User: The target is a DUF1257 domain-containing protein from Bacillales: MSIELVLIPVGIALTHAAGSLLEKKSGHTYCIQTVMKRQHLLQKALAQYGCSVYELNEQNYQTEVGDIKILFQQNDKGMFEALFDESVEKEHALGFIENLHAEYKYVIQQETYQKLVQRAEEKGLKLESEEIQQDRSILLTFHVN

The starting binder is an antibody Fv, numbered sequentially along each chain: VH: EVQLQESGAELMKPGASVKISCKATGYNFTSYDLEWIKQRPGHSLEWIGEIEVDDGIAYYNEKVKGKVTFTADASSNTAYMQLSSLTSEDSAVYYCARGSASTVYWGQGTTLTVSS VL: DIELTQSPATLSVTPGDSVSLSCRASQSIRRFLHWYQQKSHESPRLLIKYTNQSLSGIPSRFSGSGSGTDFTLSINSVETEDFGVYFCQQDYDFKFTFGGGTKLDIK

This is the structural model for those sequences.
């Protein structure tokens, strides 16, 4: 009989680019780098905000917050960049992206937790406990037959 | 145009195995997960599971553990569901489905009939 | 595991009536609840995603509301093409869990 421990961190990618402003001067827009890669999770994060998402193509997604239109484009590394009209105040855009990132990290953690628990159960492991750590990571304890 | 085309109807005997295909066109096959859904006559829709097409990892409803196997072939843009040890309770329409921001795309359904 | 309970099982209405269909989740699923319509011999069609987000091309008489565990699909002024079965579906836990359905019969 043995016990295995698995830690599920908050957020999967803590990259250099999280929430960073990328000053692209293409016409009347600027861009904020995000850590979001998976469109399904982007949709869930936006839905939690009460925002809808409209797919322009596989790499470009649009949402509206009030009258403000935001375009999410996937870059060469598969990460979404958020484009704002220059009339949108940069501090407000950064705050929105920071909040969206927090929701995205939660949705990722939940999906990772659910999928990991299911795979463990399929392999005969029994979940004995889960504990939320101070950094909001989740520590799982499994009982091995 | 996104389309999911499933293989044709199957008539099978109990104890046999069957493999249902779902061919995807009109999008980048490895960019989206695929769902498999069962619907017995007169019953609700039942999620069978999903396959992450890019790495081949599958997740199954606990009720079908040991019954189904999902695979995907990126070279032919085709996903497969194999059902084994067929019984009359496996008689149903089987759908593949793919989500997007715009909608959920459904295959036309594959009718499986298992009769003695 | 999350369960969705739909009520009523069958609803008979006259065209022009307004109706509400209920879906209750066994635990909070936040806003991750979706509504489908299925007509005889057809694949399901998504009407509303994430509680209240209507898809392009869905008539405005369809609307959704709710959160947490209680969700409602409303149809204002039912039309004859609306008959069929309506399913709620959740993916809060990545699984595509469906409710048992509500059959809308037009008198």
């Amino acid at each position: 009989m043995s016990i295995e421990l698995v830690l599920i961190p908050v957020g999967i990618a803590l990259t250099h680019a999280a929430g960073s402003l990328l000053e692209k001067k293409s016409g009347h827009t600027y861009c904020i780098q995000t850590v979001m890669k998976r469109q399904h999770l982007l949709q869930k994060a936006l839905a939690q905000y009460g925002c809808s998402v409209y797919e322009l193509n596989e790499q470009n997604y649009q949402t509206e917050v009030g009258d403000i239109k935001i375009l999410f484009q996937q870059n060469d590394k598969g990460m979404f960049e958020a484009l704002f009209d220059e009339s949108v105040e940069k501090e407000h855009a950064l705050g929105f992206i920071e909040n969206l990132h927090a929701e995205y990290k939660y949705v990722i953690q939940q999906e990772t937790y659910q999928k990991l628990v299911q795979r463990a159960e399929e392999k005969g492991l029994k979940l004995e406990s889960e504990e939320i750590q101070q950094d909001r990571s989740i520590l799982l304890t499994f009982h091995v037959n | 145009e996104v389309q999911l085309q499933e293989s044709g109807a199957e008539l099978m005997k109990p104890g046999a195995s069957v493999k249902i295909s779902c061919k995807a066109t009109g999008y980048n096959f490895t960019s989206y997960d695929l769902e498999w859904i069962k619907q017995r006559p007169g019953h609700s829709l039942e999620w069978i599971g999903e396959i992450e097409v890019d790495d081949g990892i599958a997740y199954y409803n606990e009720k079908v553990k040991g019954k189904v196997t999902f695979t995907a072939d990126a070279s032919s843009n085709t996903a497969y569901m194999q059902l084994s040890s067929l019984t009359s309770e496996d008689s149903a329409v089987y759908y593949c489905a793919r989500g997007s921001a715009s909608t959920v795309y459904w295959g036309q359904g594959t009718t499986l009939t298992v009769s003695s | 595991d999350i369960e969705l309970t739909q009520s009523p099982a069958t609803l008979s209405v006259t065209p022009g009536d307004s109706v509400s269909l209920s879906c209750r989740a066994s635990q909070s699923i936040r806003r991750f609840l979706h509504w489908y319509q299925q007509k005889s011999h057809e694949s399901p069609r998504l009407l509303i995603k994430y509680t209240n987000q209507s898809l392009s091309g869905i008539p405005s008489r369809f609307s959704g509301s709710g959160s947490g565990t209680d969700f409602t699909l409303s149809i204002n002024s039912v039309e004859t093409e609306d008959f069929g079965v309506y399913f709620c579906q959740q993916d809060y836990d990545f699984k595509f869990t469906f409710g048992g359905g509500t059959k809308l019969d037009i008198k």

Where does it sit?

Expert: It covers the target's helical stretches Gln39 to Gln48 and Glu103 to Glu121, plus nearby loops and strands around Glu55 and Glu58. All structures and binding effects here are computed, not observed.

User: The first variant changes heavy-chain glycine 99 to serine and alanine 101 to glycine, and light-chain tyrosine 50 to arginine. Gly99 has no steady contact, Ala101 rests on target Gln43, Glu55 and Tyr61, and Tyr50 on target Gln43, Lys44 and Ala47. Does predicted affinity rise or fall?

Expert: It falls sharply, and no reliable pose emerges. Lost packing or a positive charge near target Lys44 could be responsible.

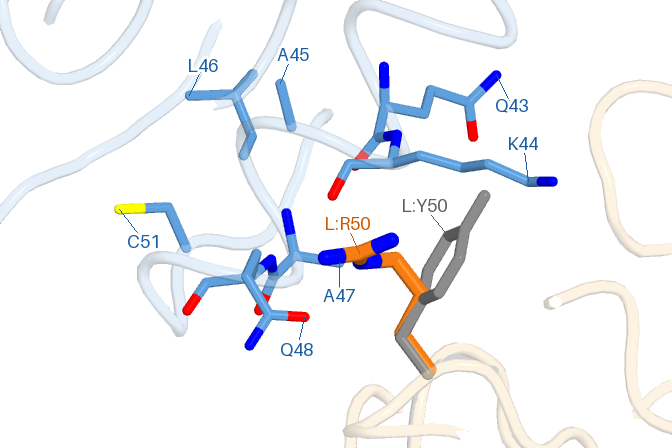
Light-chain tyrosine 50 to arginine, overlaid on the earlier pose near target Gln43, Lys44 and Ala47, with the old side chain gray, the new orange and the target blue. Each close-up shows one of several predicted models, with close polar atoms joined by dashes; the text goes by what most predictions agree on, which may be fewer bonds.

User: Do heavy-chain serine 31 to arginine and isoleucine 57 to aspartate loosen the modelled hold? Ser31 has no steady partner, and Ile57 grazes target Arg119.

Expert: No, the predicted hold firms, making this the current lead. Arg31 forms a salt bridge with target Glu58 and hydrogen-bonds to its backbone and to Gln74. Asp57 only grazes Arg119, so the long, positive arginine is the likelier contributor.

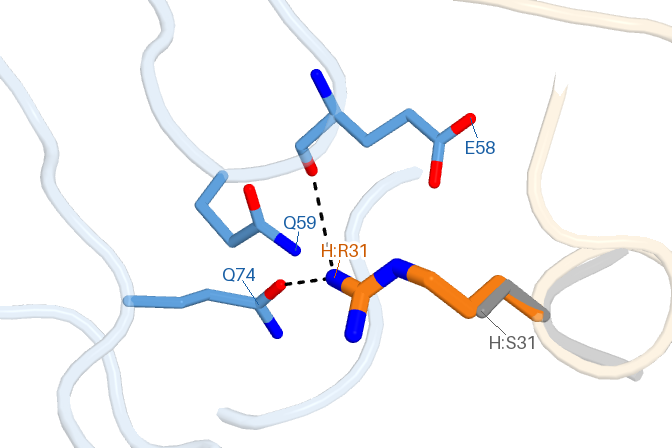
Heavy-chain serine 31 to arginine, with target Glu58, Gln59 and Gln74.

User: Consider heavy-chain glutamate 50 to proline, with light-chain arginine 30 to alanine and tyrosine 92 to alanine. Glu50 pairs with target Lys115, Arg30 with target Glu103 and Gln48, and Tyr92 hydrogen-bonds to target Tyr106. Better, worse or the same?

Expert: Predicted binding is far worse. The replacements make faint contact at most, and losing two salt bridges and several hydrogen bonds together probably explains it.

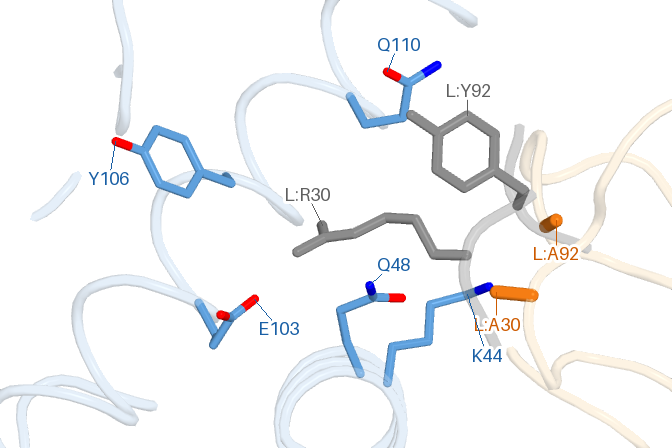
Light-chain arginine 30 and tyrosine 92 to alanine, with target Gln48, Glu103 and Tyr106.

User: True or false: heavy-chain tyrosine 27 to glutamate with light-chain aspartate 93 to glycine weakens predicted binding. Tyr27 brushes target Glu58, and Asp93 lies against target Gln114.

Expert: False; it barely shifts, and the current lead stays. Glu27 remains marginal, while Gly93's backbone hydrogen-bonds to target Lys44. Neither original side chain seems essential.

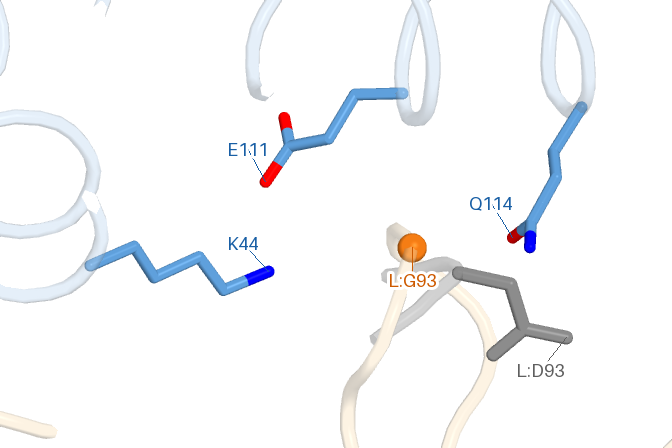
Light-chain aspartate 93 to glycine, with target Lys44, Glu111 and Gln114.

User: Do heavy-chain tyrosine 59 to leucine and serine 102 to alanine gain or lose affinity? Tyr59 spans target Lys115, Gln118 and Arg119; Ser102 skims target Glu55.

Expert: The predicted loss is large. Leu59 keeps only Gln118, Ala102 has no steady contact, and heavy-chain Glu50 and Ala101 lose contacts too. A broad ring may cover those long target side chains better than leucine can.

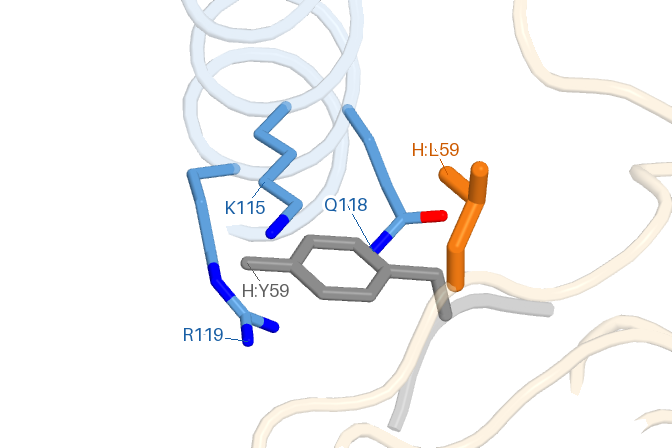
Heavy-chain tyrosine 59 to leucine, with target Lys115, Gln118 and Arg119.

User: Is the hold reduced by heavy-chain tyrosine 27 to leucine, arginine 98 to histidine and serine 100 to glutamine? The originals lightly touch target Glu58, Glu55, and Gln43 plus Glu55, respectively.

Expert: Yes, the modelled hold is reduced. The replacements add no firm contact, and heavy-chain Asn28 and Tyr32 lose hydrogen bonds to target Glu58 and Glu55. Light-chain Arg30 also loses its salt bridge, so the harm may be indirect.

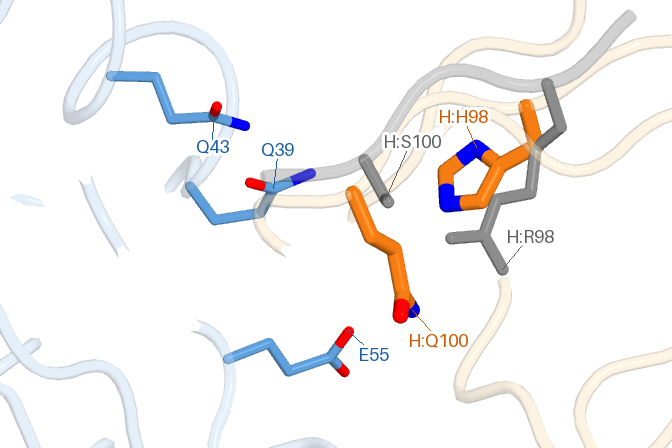
Heavy-chain serine 100 to glutamine and arginine 98 to histidine, with target Gln39, Gln43 and Glu55.

User: How do heavy-chain glycine 99 to proline and serine 102 to asparagine, with light-chain phenylalanine 32 to leucine, compare? Gly99 and Ser102 graze target Gln39 and Glu55, and Phe32 leans on target Lys44.

Expert: Predicted binding is better, so all three join the current lead. Asn102 lies against target Tyr54 and Glu55, hydrogen-bonding to the latter's backbone, and Leu32 settles on target Gln48. Pro99 has no steady contact but may stiffen its loop. These effects apparently outweigh losing heavy-chain Glu50's salt bridge, though none is isolated.

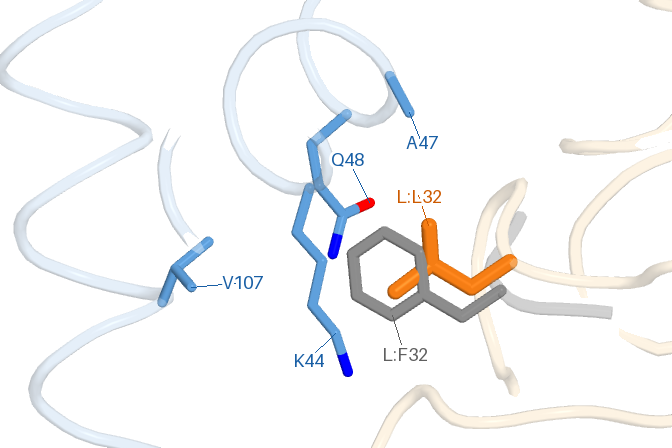
Light-chain phenylalanine 32 to leucine, with target Lys44, Ala47 and Gln48.

User: True or false: heavy-chain aspartate 33 to glutamate with glutamate 52 to tyrosine weakens binding. Asp33 brushes target His40; Glu52 forms salt bridges with target Arg38 and Lys115 but sits near Glu111.

Expert: False; predicted binding hardly moves. Glu33 stays peripheral, and Tyr52 rests on target Arg38 and His40. Packing and relief from charge repulsion may offset the lost salt bridges.

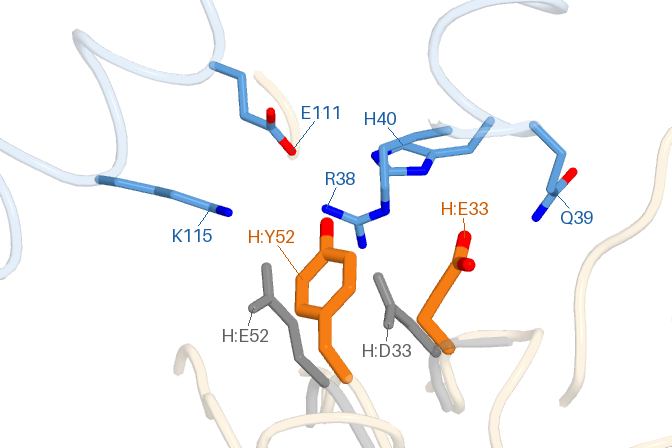
Heavy-chain glutamate 52 to tyrosine and aspartate 33 to glutamate, with target Arg38, His40 and Lys115.

User: What happens to affinity with heavy-chain arginine 31 to histidine and alanine 101 to isoleucine? Arg31 engages target Glu58 and Gln74; Ala101 nestles among target Gln43, Val53, Glu55 and Tyr61.

Expert: Predicted affinity drops. His31 hydrogen-bonds to Glu58 but misses Gln74. Ile101 reaches more target residues, adding Gln39 and Tyr54, yet hydrogen bonds elsewhere disappear. Shorter reach at 31 or crowding at 101 could be the cause.

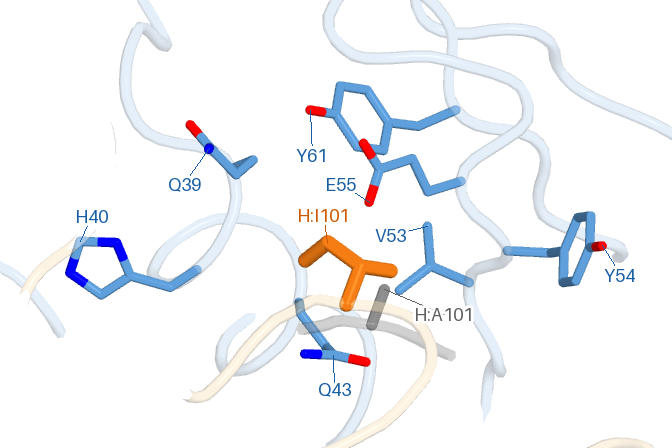
Heavy-chain alanine 101 to isoleucine, with target Gln43, Val53, Glu55 and Tyr61.

User: Do heavy-chain arginine 31 to asparagine, tyrosine 59 to glutamine and alanine 101 to leucine loosen the hold? Arg31 and Ala101 sit as just described, and Tyr59 covers target Lys115, Gln118 and Arg119.

Expert: Yes, the predicted hold is much weaker, with no dependable pose to inspect. Three well-connected positions change together, so the blame cannot be divided.

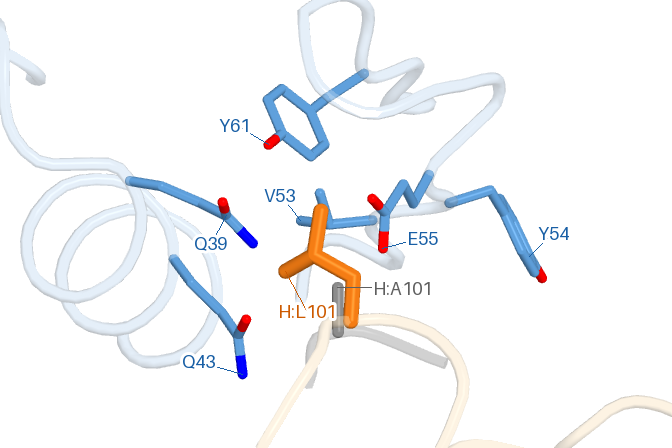
Heavy-chain alanine 101 to leucine, with target Gln43, Val53, Glu55 and Tyr61.

User: Is heavy-chain tyrosine 27 to tryptophan with light-chain tyrosine 92 to phenylalanine better, worse or the same? Tyr27 skims target Glu58, and Tyr92 target Lys44, Gln48 and Gln110.

Expert: About the same, by prediction. Both new rings keep those faint contacts, suggesting neither hydroxyl matters much in the current lead.

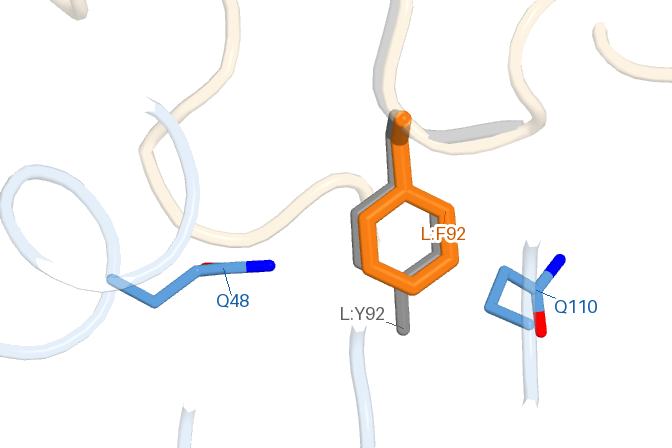
Light-chain tyrosine 92 to phenylalanine, with target Gln48 and Gln110.

User: True or false: heavy-chain leucine 34 to isoleucine with glutamate 52 to tyrosine weakens binding. Leu34 has no steady contact, and Glu52 pairs with target Arg38 and Lys115.

Expert: False; modelled binding is about level. Ile34 also stays clear, while Tyr52 lies against both charged residues and hydrogen-bonds to target Glu111, plausibly an even trade.

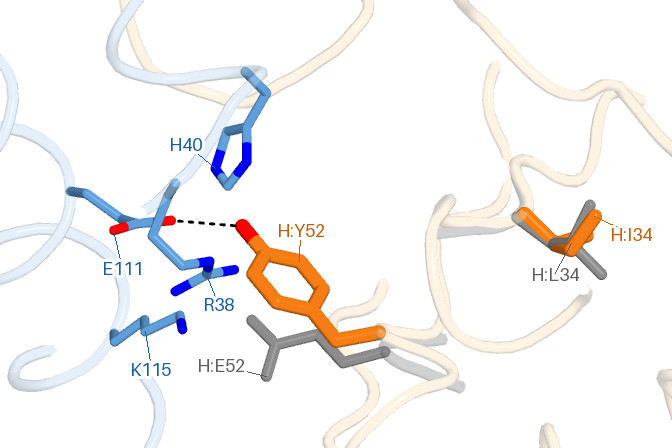
Heavy-chain glutamate 52 to tyrosine and leucine 34 to isoleucine, with target Arg38, Glu111 and Lys115.

User: Do heavy-chain tyrosine 27 to arginine and aspartate 57 to glutamate, with light-chain tyrosine 50 to glutamine, gain or lose affinity? The first two graze target Glu58 and Arg119; Tyr50 rests on target Ala47.

Expert: They lose predicted affinity, although Glu57 forms a salt bridge with Arg119. Arg27 stays marginal, Gln50 only brushes the surface, and heavy-chain Tyr32 loses its packing. The lost aromatic contacts may outweigh the added charge pairing.

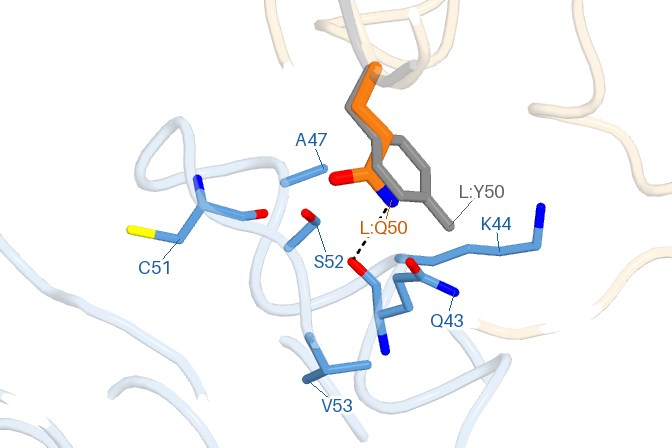
Light-chain tyrosine 50 to glutamine, with target Gln43, Ala47, Cys51 and Ser52.

User: Is the hold reduced by heavy-chain tyrosine 27 to methionine and tyrosine 32 to phenylalanine, with light-chain arginine 31 to lysine? Tyr27 grazes target Glu58, Tyr32 contacts target Gln39 and Glu58 and hydrogen-bonds to Glu55, and Arg31 meets target Gly50.

Expert: Yes, the computed hold weakens. Met27 and Phe32 have no steady contacts, and Lys31 just brushes target Ala47 and Gln48. Tyr32's hydroxyl may be what keeps its ring seated.

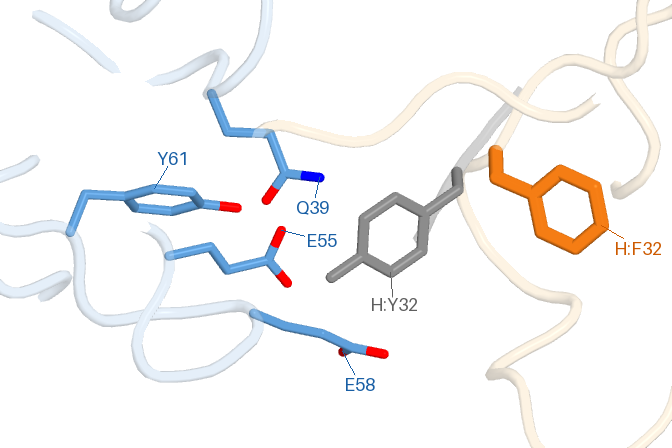
Heavy-chain tyrosine 32 to phenylalanine, with target Gln39, Glu55 and Glu58.

User: How do heavy-chain serine 100 to asparagine, with light-chain leucine 32 to proline and tyrosine 92 to leucine, compare? Ser100 skims target Gln43 and Glu55, Leu32 presses on target Gln48, and Tyr92 brushes target Lys44, Gln48 and Gln110.

Expert: Predicted binding is worse. Asn100 gains a hydrogen bond to Glu55, but Pro32 and Leu92 only graze Gln48. Proline may distort its loop, or losing the ring at 92 may matter.

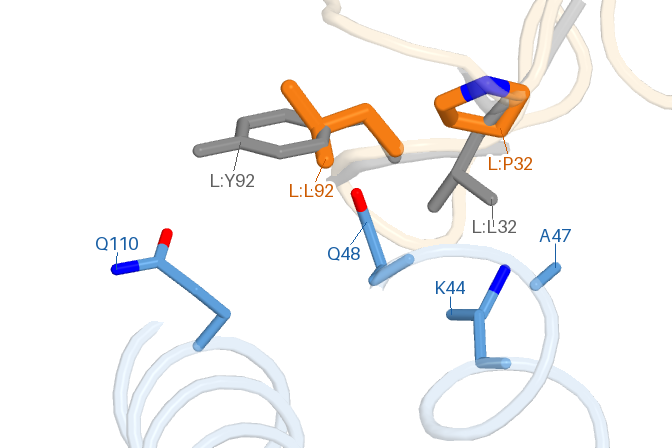
Light-chain tyrosine 92 to leucine and leucine 32 to proline, with target Lys44, Gln48 and Gln110.

User: True or false: heavy-chain glutamate 52 to tyrosine with light-chain leucine 32 to asparagine weakens binding. Glu52 pairs with target Arg38 and Lys115, and Leu32 contacts target Gln48.

Expert: False; predicted binding is little changed. Tyr52 hydrogen-bonds to target Glu111 and rests on Lys115. Asn32 makes only light contact, so leucine's packing seems dispensable.

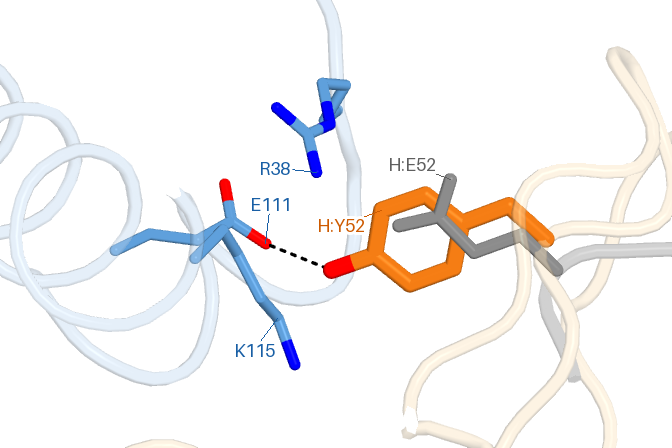
Heavy-chain glutamate 52 to tyrosine, with target Arg38, Glu111 and Lys115.

User: Which design comes out best?

Expert: The current lead, carrying heavy-chain Arg31, Asp57, Pro99 and Asn102 and light-chain Leu32. It is predicted to bind far better than the start, with a confidently modelled interface.

Its sequence is: VH: EVQLQESGAELMKPGASVKISCKATGYNFTRYDLEWIKQRPGHSLEWIGEIEVDDGDAYYNEKVKGKVTFTADASSNTAYMQLSSLTSEDSAVYYCARPSANTVYWGQGTTLTVSS VL: DIELTQSPATLSVTPGDSVSLSCRASQSIRRLLHWYQQKSHESPRLLIKYTNQSLSGIPSRFSGSGSGTDFTLSINSVETEDFGVYFCQQDYDFKFTFGGGTKLDIK

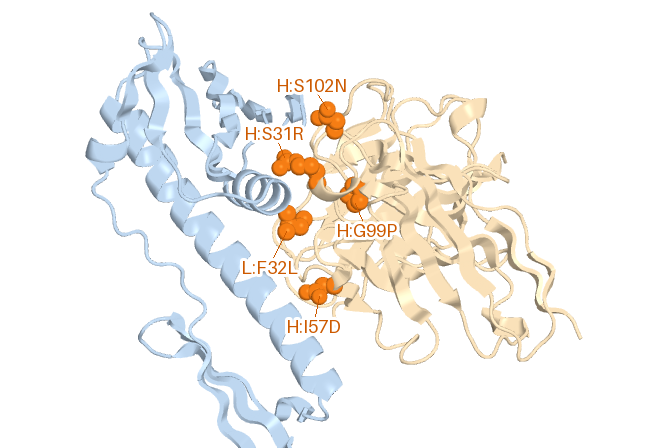
The final complex, with the target pale blue, the binder pale orange and side chains differing from the start as orange spheres.

User: What does this target want from a binder?

Expert: Changes always come in groups, so individual preferences are inferences. On the heavy chain, the predictions favor a long, positive Arg31 at target Glu58 and Gln74, Tyr32 with its hydroxyl at Glu55, and aromatic Tyr59 across Lys115, Gln118 and Arg119. They also favor small Ala101 against target Gln43 and Tyr61, and polar Asn102 beside the target's strand at Glu55. Heavy-chain position 52 accepts glutamate or tyrosine, and 27 appears permissive.

On the light chain, they favor Arg30 at target Gln48 and Glu103, Tyr50 on Ala47, and a ring at 92. Asp91 and Phe94, never varied, engage target Lys44.

They disfavor glycine or bulky residues at heavy-chain 101, proline at light-chain 32, and giving up the interface tyrosines, even when a new salt bridge or hydrogen bond appears elsewhere.